Designing a minibinder against a Streptomyces immunity protein

The target is an Immunity protein 30 domain-containing protein from Streptomyces, possibly a single domain of it: MQSIIEPPGGEGRVEMSESEVYALLINGFREVSTTLDQTLSTLAADPVLDELANRVEPLQESDEIRQAILYVLDSHQEFSGAAEIVQYFADRFQWAWMRDEVEKRYLDCLANRDIRLTRHFERMLEAFSPDWEDRELFPSLDRH

The starting design is a 73-residue minibinder: SKIELKESLAQLDRAFERGPDLGEILQMIINLYLKLIEGAEPEEKEKLIEELFEVIERFLEYYEEEEEEEEKR

Here is the predicted structure of the unmutated complex.
Amino acid sequence: MQSIIEPPGGEGRVEMSESEVYALLINGFREVSTTLDQTLSTLAADPVLDELANRVEPLQESDEIRQAILYVLDSHQEFSGAAEIVQYFADRFQWAWMRDEVEKRYLDCLANRDIRLTRHFERMLEAFSPDWEDRELFPSLDRH
Amino acid sequence: SKIELKESLAQLDRAFERGPDLGEILQMIINLYLKLIEGAEPEEKEKLIEELFEVIERFLEYYEEEEEEEEKR
Repeated sequence: MQSIIEPPGGEGRVEMSESEVYALLINGFREVSTTLDQTLSTLAADPVLDELANRVEPLQESDEIRQAILYVLDSHQEFSGAAEIVQYFADRFQWAWMRDEVEKRYLDCLANRDIRLTRHFERMLEAFSPDWEDRELFPSLDRH
Repeated sequence: SKIELKESLAQLDRAFERGPDLGEILQMIINLYLKLIEGAEPEEKEKLIEELFEVIERFLEYYEEEEEEEEKR
């Protein structure tokens, strides 16, 4: 509320520090996970993901976005929606570094014969392909 | 509907990731498909049966890999 006193006509729209970007993403990822836990519906999580992605889209070069994604990739027990989060961002942004990080974890899980995590990262990798099977669960992706 | 099936399979994948027994997950998936097949038009029914067969084959591959790991212990 304090920052709302900024003078009219100023640049009060959006100015986020990099640390604010990381916190925004992590809090958004928790909101996605809570939505999935409460609704059991990816369709219900889609608008939450869309709003979150819209807020960070102008900041795609930020290292904080990379760090938040890497944290989610390594914290599947903390984020019940980790796969859906990564699927959405994979389709929407198509970042090559992100595919590389998912693929690295997939191959590591495969080599270690970790069947559950292999499927987890496989679901994420699929979303980098055009017309991937579960894209219909994220209708907001058709608007981008 | 096809969307309800995709929603349910995504939910089962989330549950599989977090550690339920593979046999319980397979049973849940089979029950879901049987409900949808029961209500489907003949053309959709055939497609769902083919999909179910493919899902069962995939889970059987996972199950064999899990048993091999247990036998190595």

The binder's first helix lies across a site built from helices and loops. Its early turns meet the target's L40 to L43 stretch and an acidic patch, E133, D134 and E136, beside L137. Its later turns reach target E84, the loop around H76 and a basic helix bearing R116, R119, H120 and R123. The binder's third helix touches target I115.

All structures and outcomes here are computed, and none is measured in an assay. Each candidate is made from the current lead, initially the starting design, and compared with it.

1. The predicted verdict on K2Y, E7M and R18H is greatly reduced binding. In the lead, binder E7 hydrogen-bonds to target S41 and the backbone of T42 and L43, while binder R18 bonds to the backbone of target H76 and Q77. Binder K2 only grazes target E136. Methionine cannot reproduce glutamate's bonds, and histidine lacks arginine's reach. Either could matter, but the candidate cannot be placed reliably on the target.

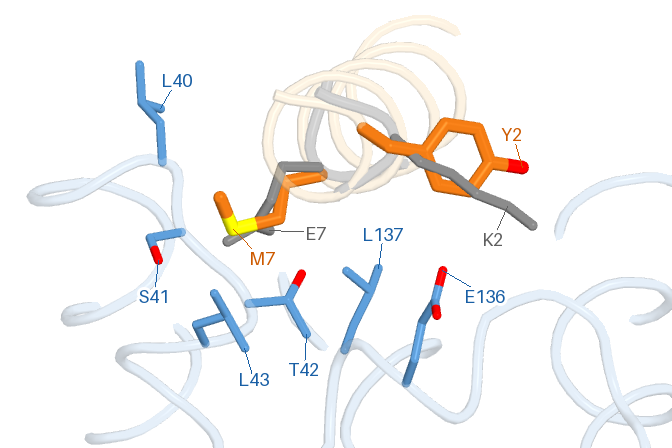
Binder E7M and K2Y near target S41, T42, L43 and E136, with old side chains gray, new ones orange and target residues blue. Only one of the repeated predictions is pictured each time, with dashes for its possible hydrogen bonds; the discussion ignores those that don't recur across predictions.

2. D13P, F16Q and E65T together are predicted to be detrimental to binding. Binder D13 forms salt bridges with target R119 and R123, binder F16 rests against target I115, R116 and R119, and binder E65 touches target I115. The new pose is uncertain. Proline removes a complementary charge and tends to disrupt helices, making it a plausible cause, though it is not tested alone.

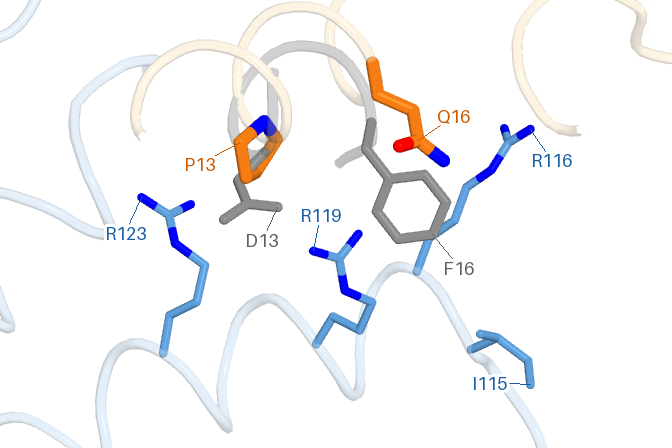
Binder F16Q and D13P with target I115, R116, R119 and R123.

3. The candidate with E7Q, R14P and Y62V enters as a large predicted regression from the current lead. Binder R14 normally pairs with target E84, hydrogen-bonds to T42 and lies against L36. Proline can supply neither polar interaction and may distort the helix. The other replacements remove the charge at binder position 7 and shrink the side chain facing target I115. No dependable pose emerges, and the effects cannot be separated.

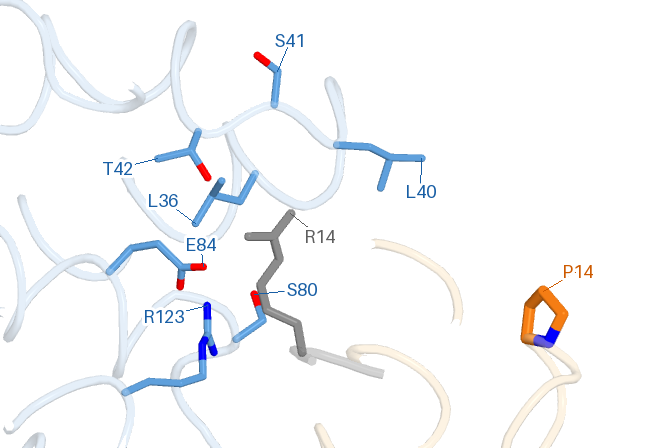
Binder R14P, laid onto the earlier pose, with target L36, T42 and E84.

4. In the computed comparison, F16V, R58M and E66V leave binding about unchanged, so the lead stays. Binder V16 only brushes target R116, giving up the ring's broader packing. Binder M58 removes a positive charge near target R119, and binder V66 loses a marginal contact with target R116. Elsewhere, binder K2 gains a salt bridge to target E136. Gains and losses may cancel, or these positions may contribute little.

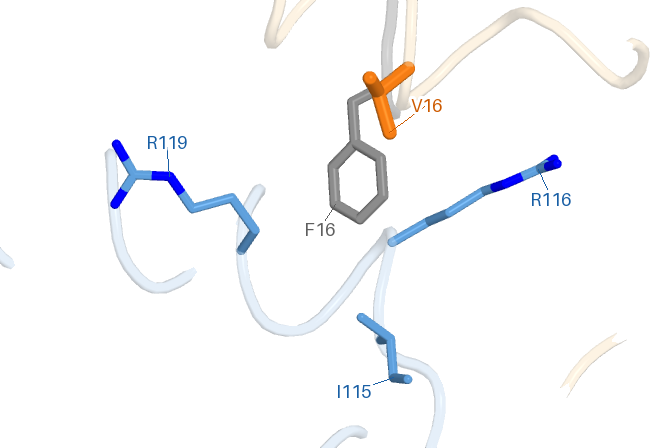
Binder F16V with target I115, R116 and R119.

5. For R14M, the modelled verdict is much weaker binding. The candidate has no reliable placement on the target. Methionine is long and comfortable in a helix, but it cannot replace arginine's salt bridge to target E84 or its hydrogen bond to T42. This single replacement suggests that the position needs arginine's charged tip as well as its length.

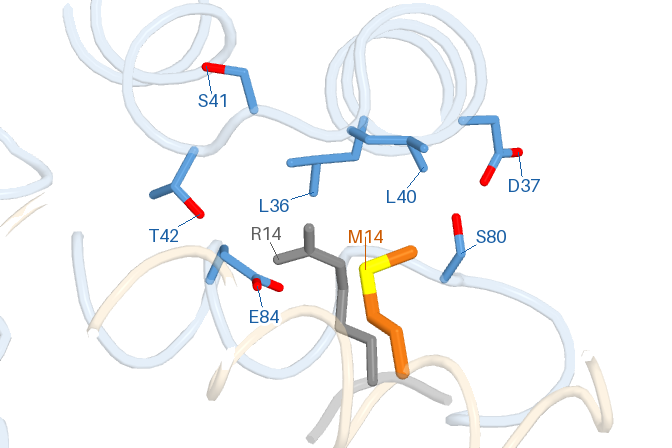
Binder R14M with target L36, T42 and E84.

6. E17L with Y62F is expected to benefit binding, and this candidate becomes the current lead. Binder E17 touches and hydrogen-bonds to target H120, whereas leucine nestles among target H76, R116, L117 and H120. Even charged and polar residues offer carbon surfaces that a nonpolar side chain can cover. Binder F62 keeps the contact with target I115. The broader packing at position 17 may outweigh hydrogen bonds lost by binder R14 and R18, although neither replacement is isolated.

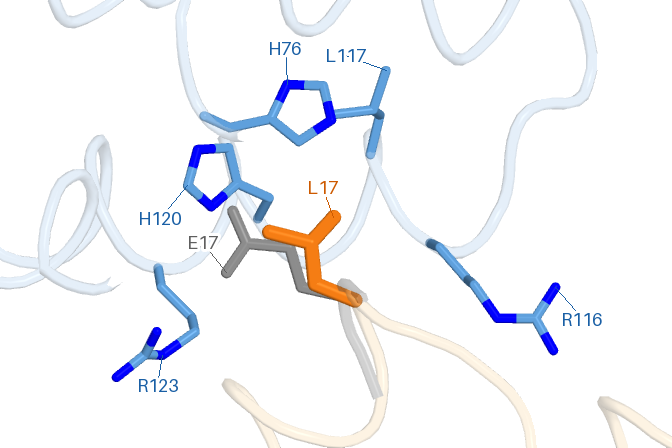
Binder E17L with target H76, R116, L117 and H120.

7. R14H registers as a predicted step back from the current lead. Histidine still touches target E84, and hydrogen-bonds to it and to the backbone of target S80, but the salt bridge disappears. A shorter, mostly neutral side chain appears to be an inadequate substitute for arginine here, even when it finds polar partners.

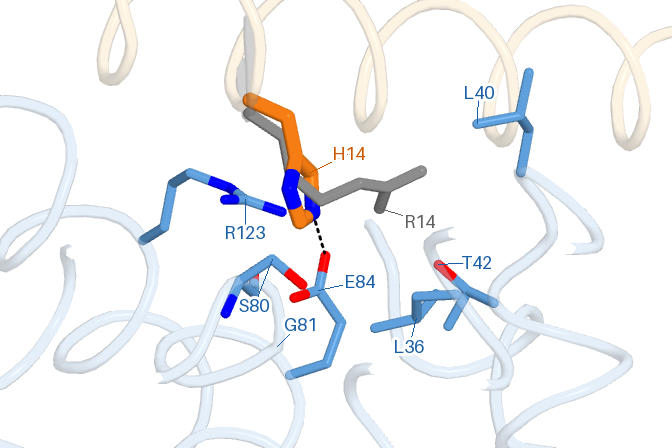
Binder R14H with target T42, S80 and E84.

8. K6L is predicted to strengthen binding and is carried forward. Binder K6 forms a salt bridge with target D134 and bonds to the backbone of E133. Leucine gives these up and lies against target E133 and L137. Binder K2 gains a salt bridge to target E136 and binder Y63 meets target R116, while binder F16 loses some packing. Leucine may suit the spot beside target L137 because it costs less than lysine to withdraw from water.

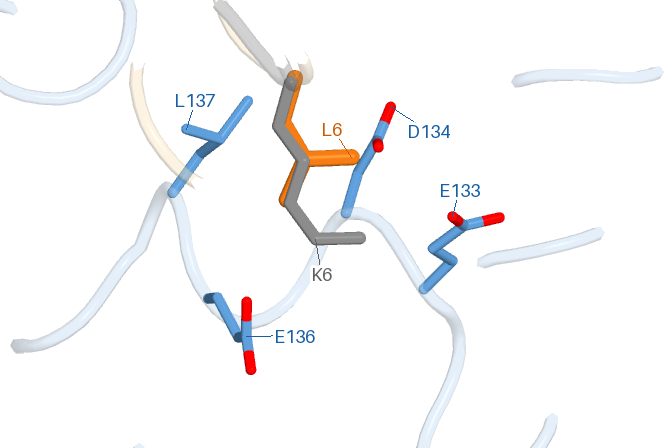
Binder K6L with target E133, D134, E136 and L137.

9. The computed verdict on A10Q is essentially unchanged binding, and the lead keeps its alanine. That small residue makes only glancing contacts, whereas glutamine hydrogen-bonds to target T42, Q87 and D134 and leans on D134 and L137. New bonds need not bring a net gain, perhaps because the polar groups must first surrender their bonds to water.

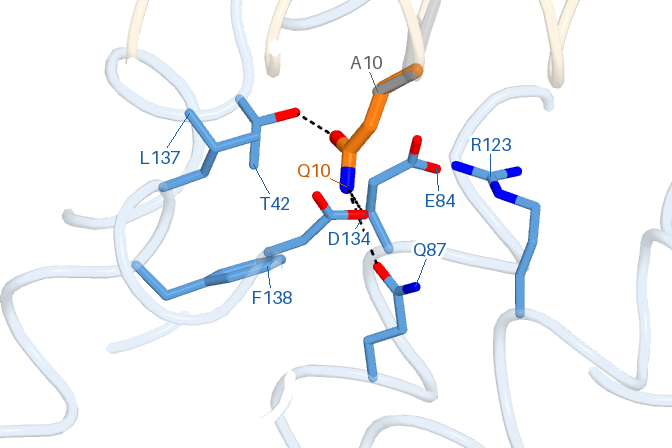
Binder A10Q with target T42, Q87, D134 and L137.

10. Relative to the current lead, E7D, R58L and E69V are predicted to be beneficial, and all are adopted. The shorter binder D7 keeps hydrogen bonds to target S41 and the T42 backbone, but loses the one to the L43 backbone. Binder V69 still touches target R113, without glutamate's salt bridge. Binder position 58 has no stable contact before or after. These contacts do not explain the gain, though less positive charge facing the target's basic helix might help.

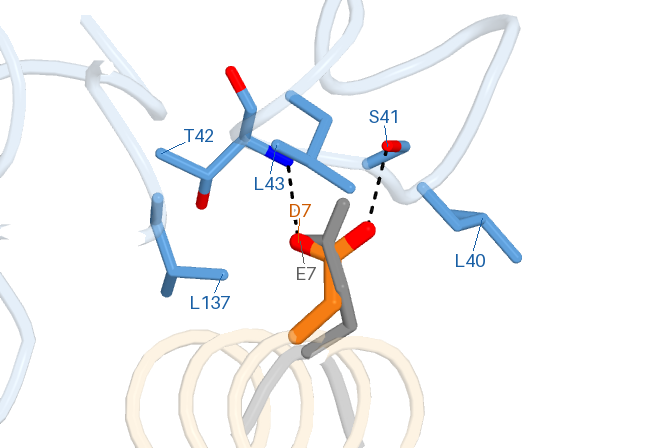
Binder E7D with target S41, T42, L43 and L137.

11. L17Q with F62Y comes in as a predicted regression. Binder Q17 touches only target H120, losing leucine's contacts with H76, R116 and L117, while either ring at binder position 62 meets target I115. This echoes candidate 6 in suggesting a nonpolar preference at position 17, but the same positions again change together.

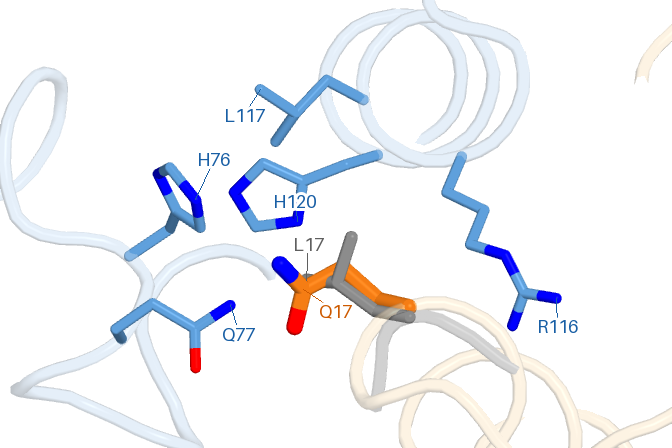
Binder L17Q with target H76, R116, L117 and H120.

12. In the calculations, F53I weakens binding. Neither side chain at this position in the binder's third helix makes lasting contact with the target, so the interface offers no explanation. Exchanging a ring for a smaller, branched side chain may disturb the binder's own packing.

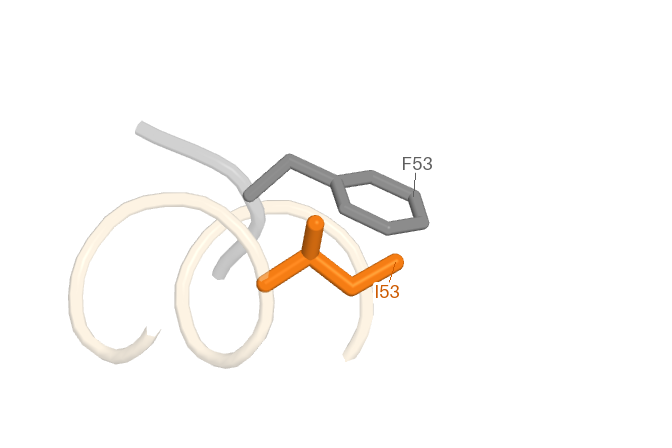
Binder F53I, with no target residue close enough to be drawn.

13. On K2L, I3V and P20V, the predicted verdict is sharply reduced binding. In the lead, binder K2 skims target E136, binder I3 sits against target L43 and E136, and the backbone of binder P20 hydrogen-bonds to target R116. The candidate's placement is unresolved. Lost charge, a smaller nonpolar contact and a looser loop are all possible causes.

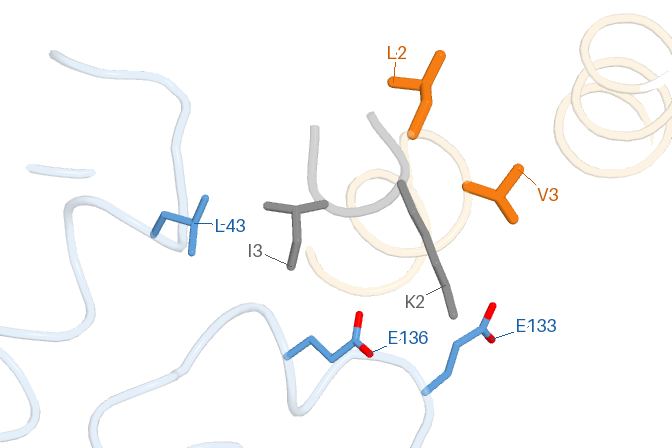
Binder I3V and K2L, laid onto the earlier pose, with target L43, E133 and E136.

14. R14Y, G19D and F62M are expected to be highly detrimental to binding. No trustworthy pose is found. Tyrosine cannot retain binder R14's salt bridge to target E84, consistent with the earlier losses at this position. However, replacing glycine may also strain the binder's loop near target R116, and methionine removes the ring beside target I115.

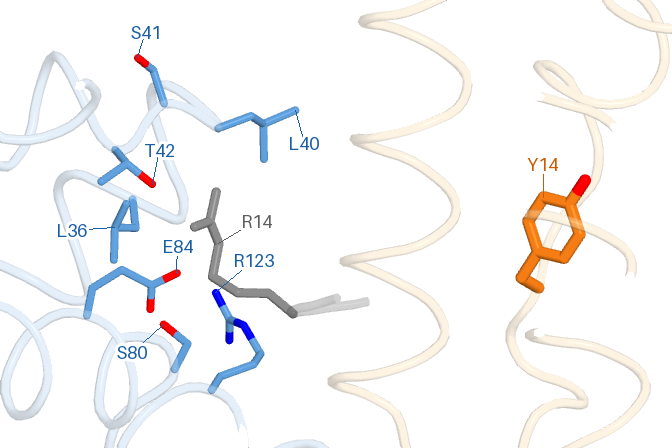
Binder R14Y, laid onto the earlier pose, with target L36, T42 and E84.

15. Q11L marks a large computed regression from the current lead. Both glutamine and leucine rest against target L40. Elsewhere, binder I3 gains contact with target L137 and binder Y63 loses contact with target R116. These modest shifts do not account for so large a drop, which cautions against choosing a nonpolar residue simply because its neighbor is nonpolar.

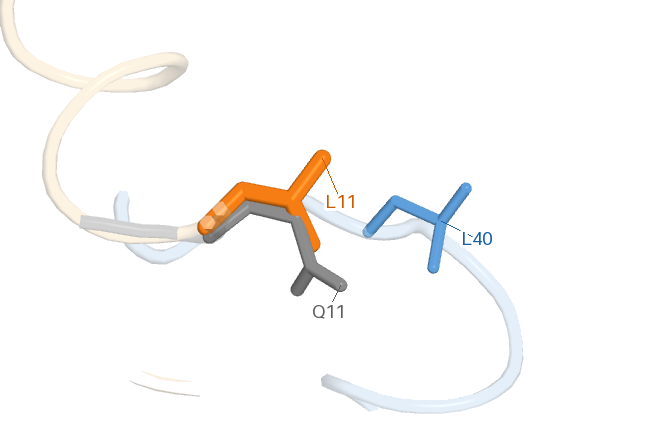
Binder Q11L with target L40.

16. E65D, E66R and E68S are predicted to weaken binding greatly. In the lead, binder E65 and E66 form salt bridges with target R113 and R116 respectively, and both touch I115. Now binder D65 pairs with target R116, binder R66 hardly reaches it, and binder S68 loses a faint contact with target R113. Across the interface, binder R14 loses its bonds to target T42 and E84. Reversing a charge beside this basic patch may shift the whole binder, though that replacement is not isolated.

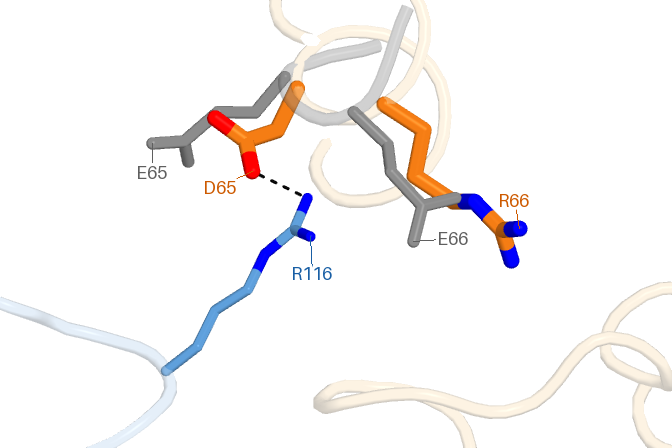
Binder E66R and E65D with target R116, the old binder laid onto the new pose.

17. The predicted verdict on A10Q, I29M and E51K is improved binding, and the candidate becomes the lead. Binder Q10 replaces alanine's faint contacts with hydrogen bonds to target Q87 and R123 and packing against D134 and L137. Binder positions 29 and 51 previously have no stable partners. Now binder M29 grazes target R119, while binder K51 forms a salt bridge with target E126 and touches E133. Since A10Q alone is neutral in an earlier lead, the new charge pair is a plausible contributor, but the gain belongs to the combination.

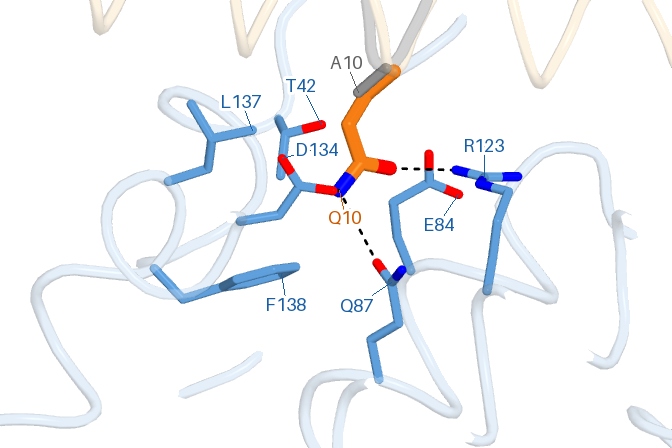
Binder A10Q with target Q87, R123, D134 and L137.

The best design overall is candidate 17, which is predicted to bind far better than the start. It carries K6L, E7D, A10Q, E17L, I29M, E51K, R58L, Y62F and E69V, and its interface is modelled with confidence.

Its sequence is: SKIELLDSLQQLDRAFLRGPDLGEILQMMINLYLKLIEGAEPEEKEKLIEKLFEVIELFLEFYEEEEEVEEKR

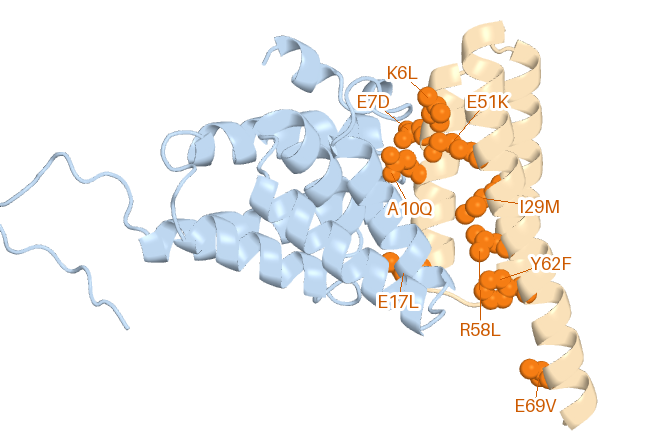
The whole final complex, with the target pale blue, the binder pale orange and side chains that differ from the start as orange spheres.

Against this target, the predictions favor an interface carried by the binder's first helix. The clearest preferences are arginine at binder position 14, facing target E84 and T42, glutamine at 11, beside target L40, and leucine at 6, against target L137. Combined replacements also support leucine at binder position 17, near target L117 and H120, an acid at 7 for target S41 and T42, and aspartate at 13 for target R119 and R123. On the binder's third helix, they tentatively favor lysine at 51 for target E126, a ring at 62, and glutamates at 65 and 66 near the target's basic patch.

The predictions argue against proline within the first helix, removing the charge of binder R14, putting leucine at binder position 11, and probably adding positive charge near target R116. They also favor keeping binder F53, even though it makes no steady contact with the target.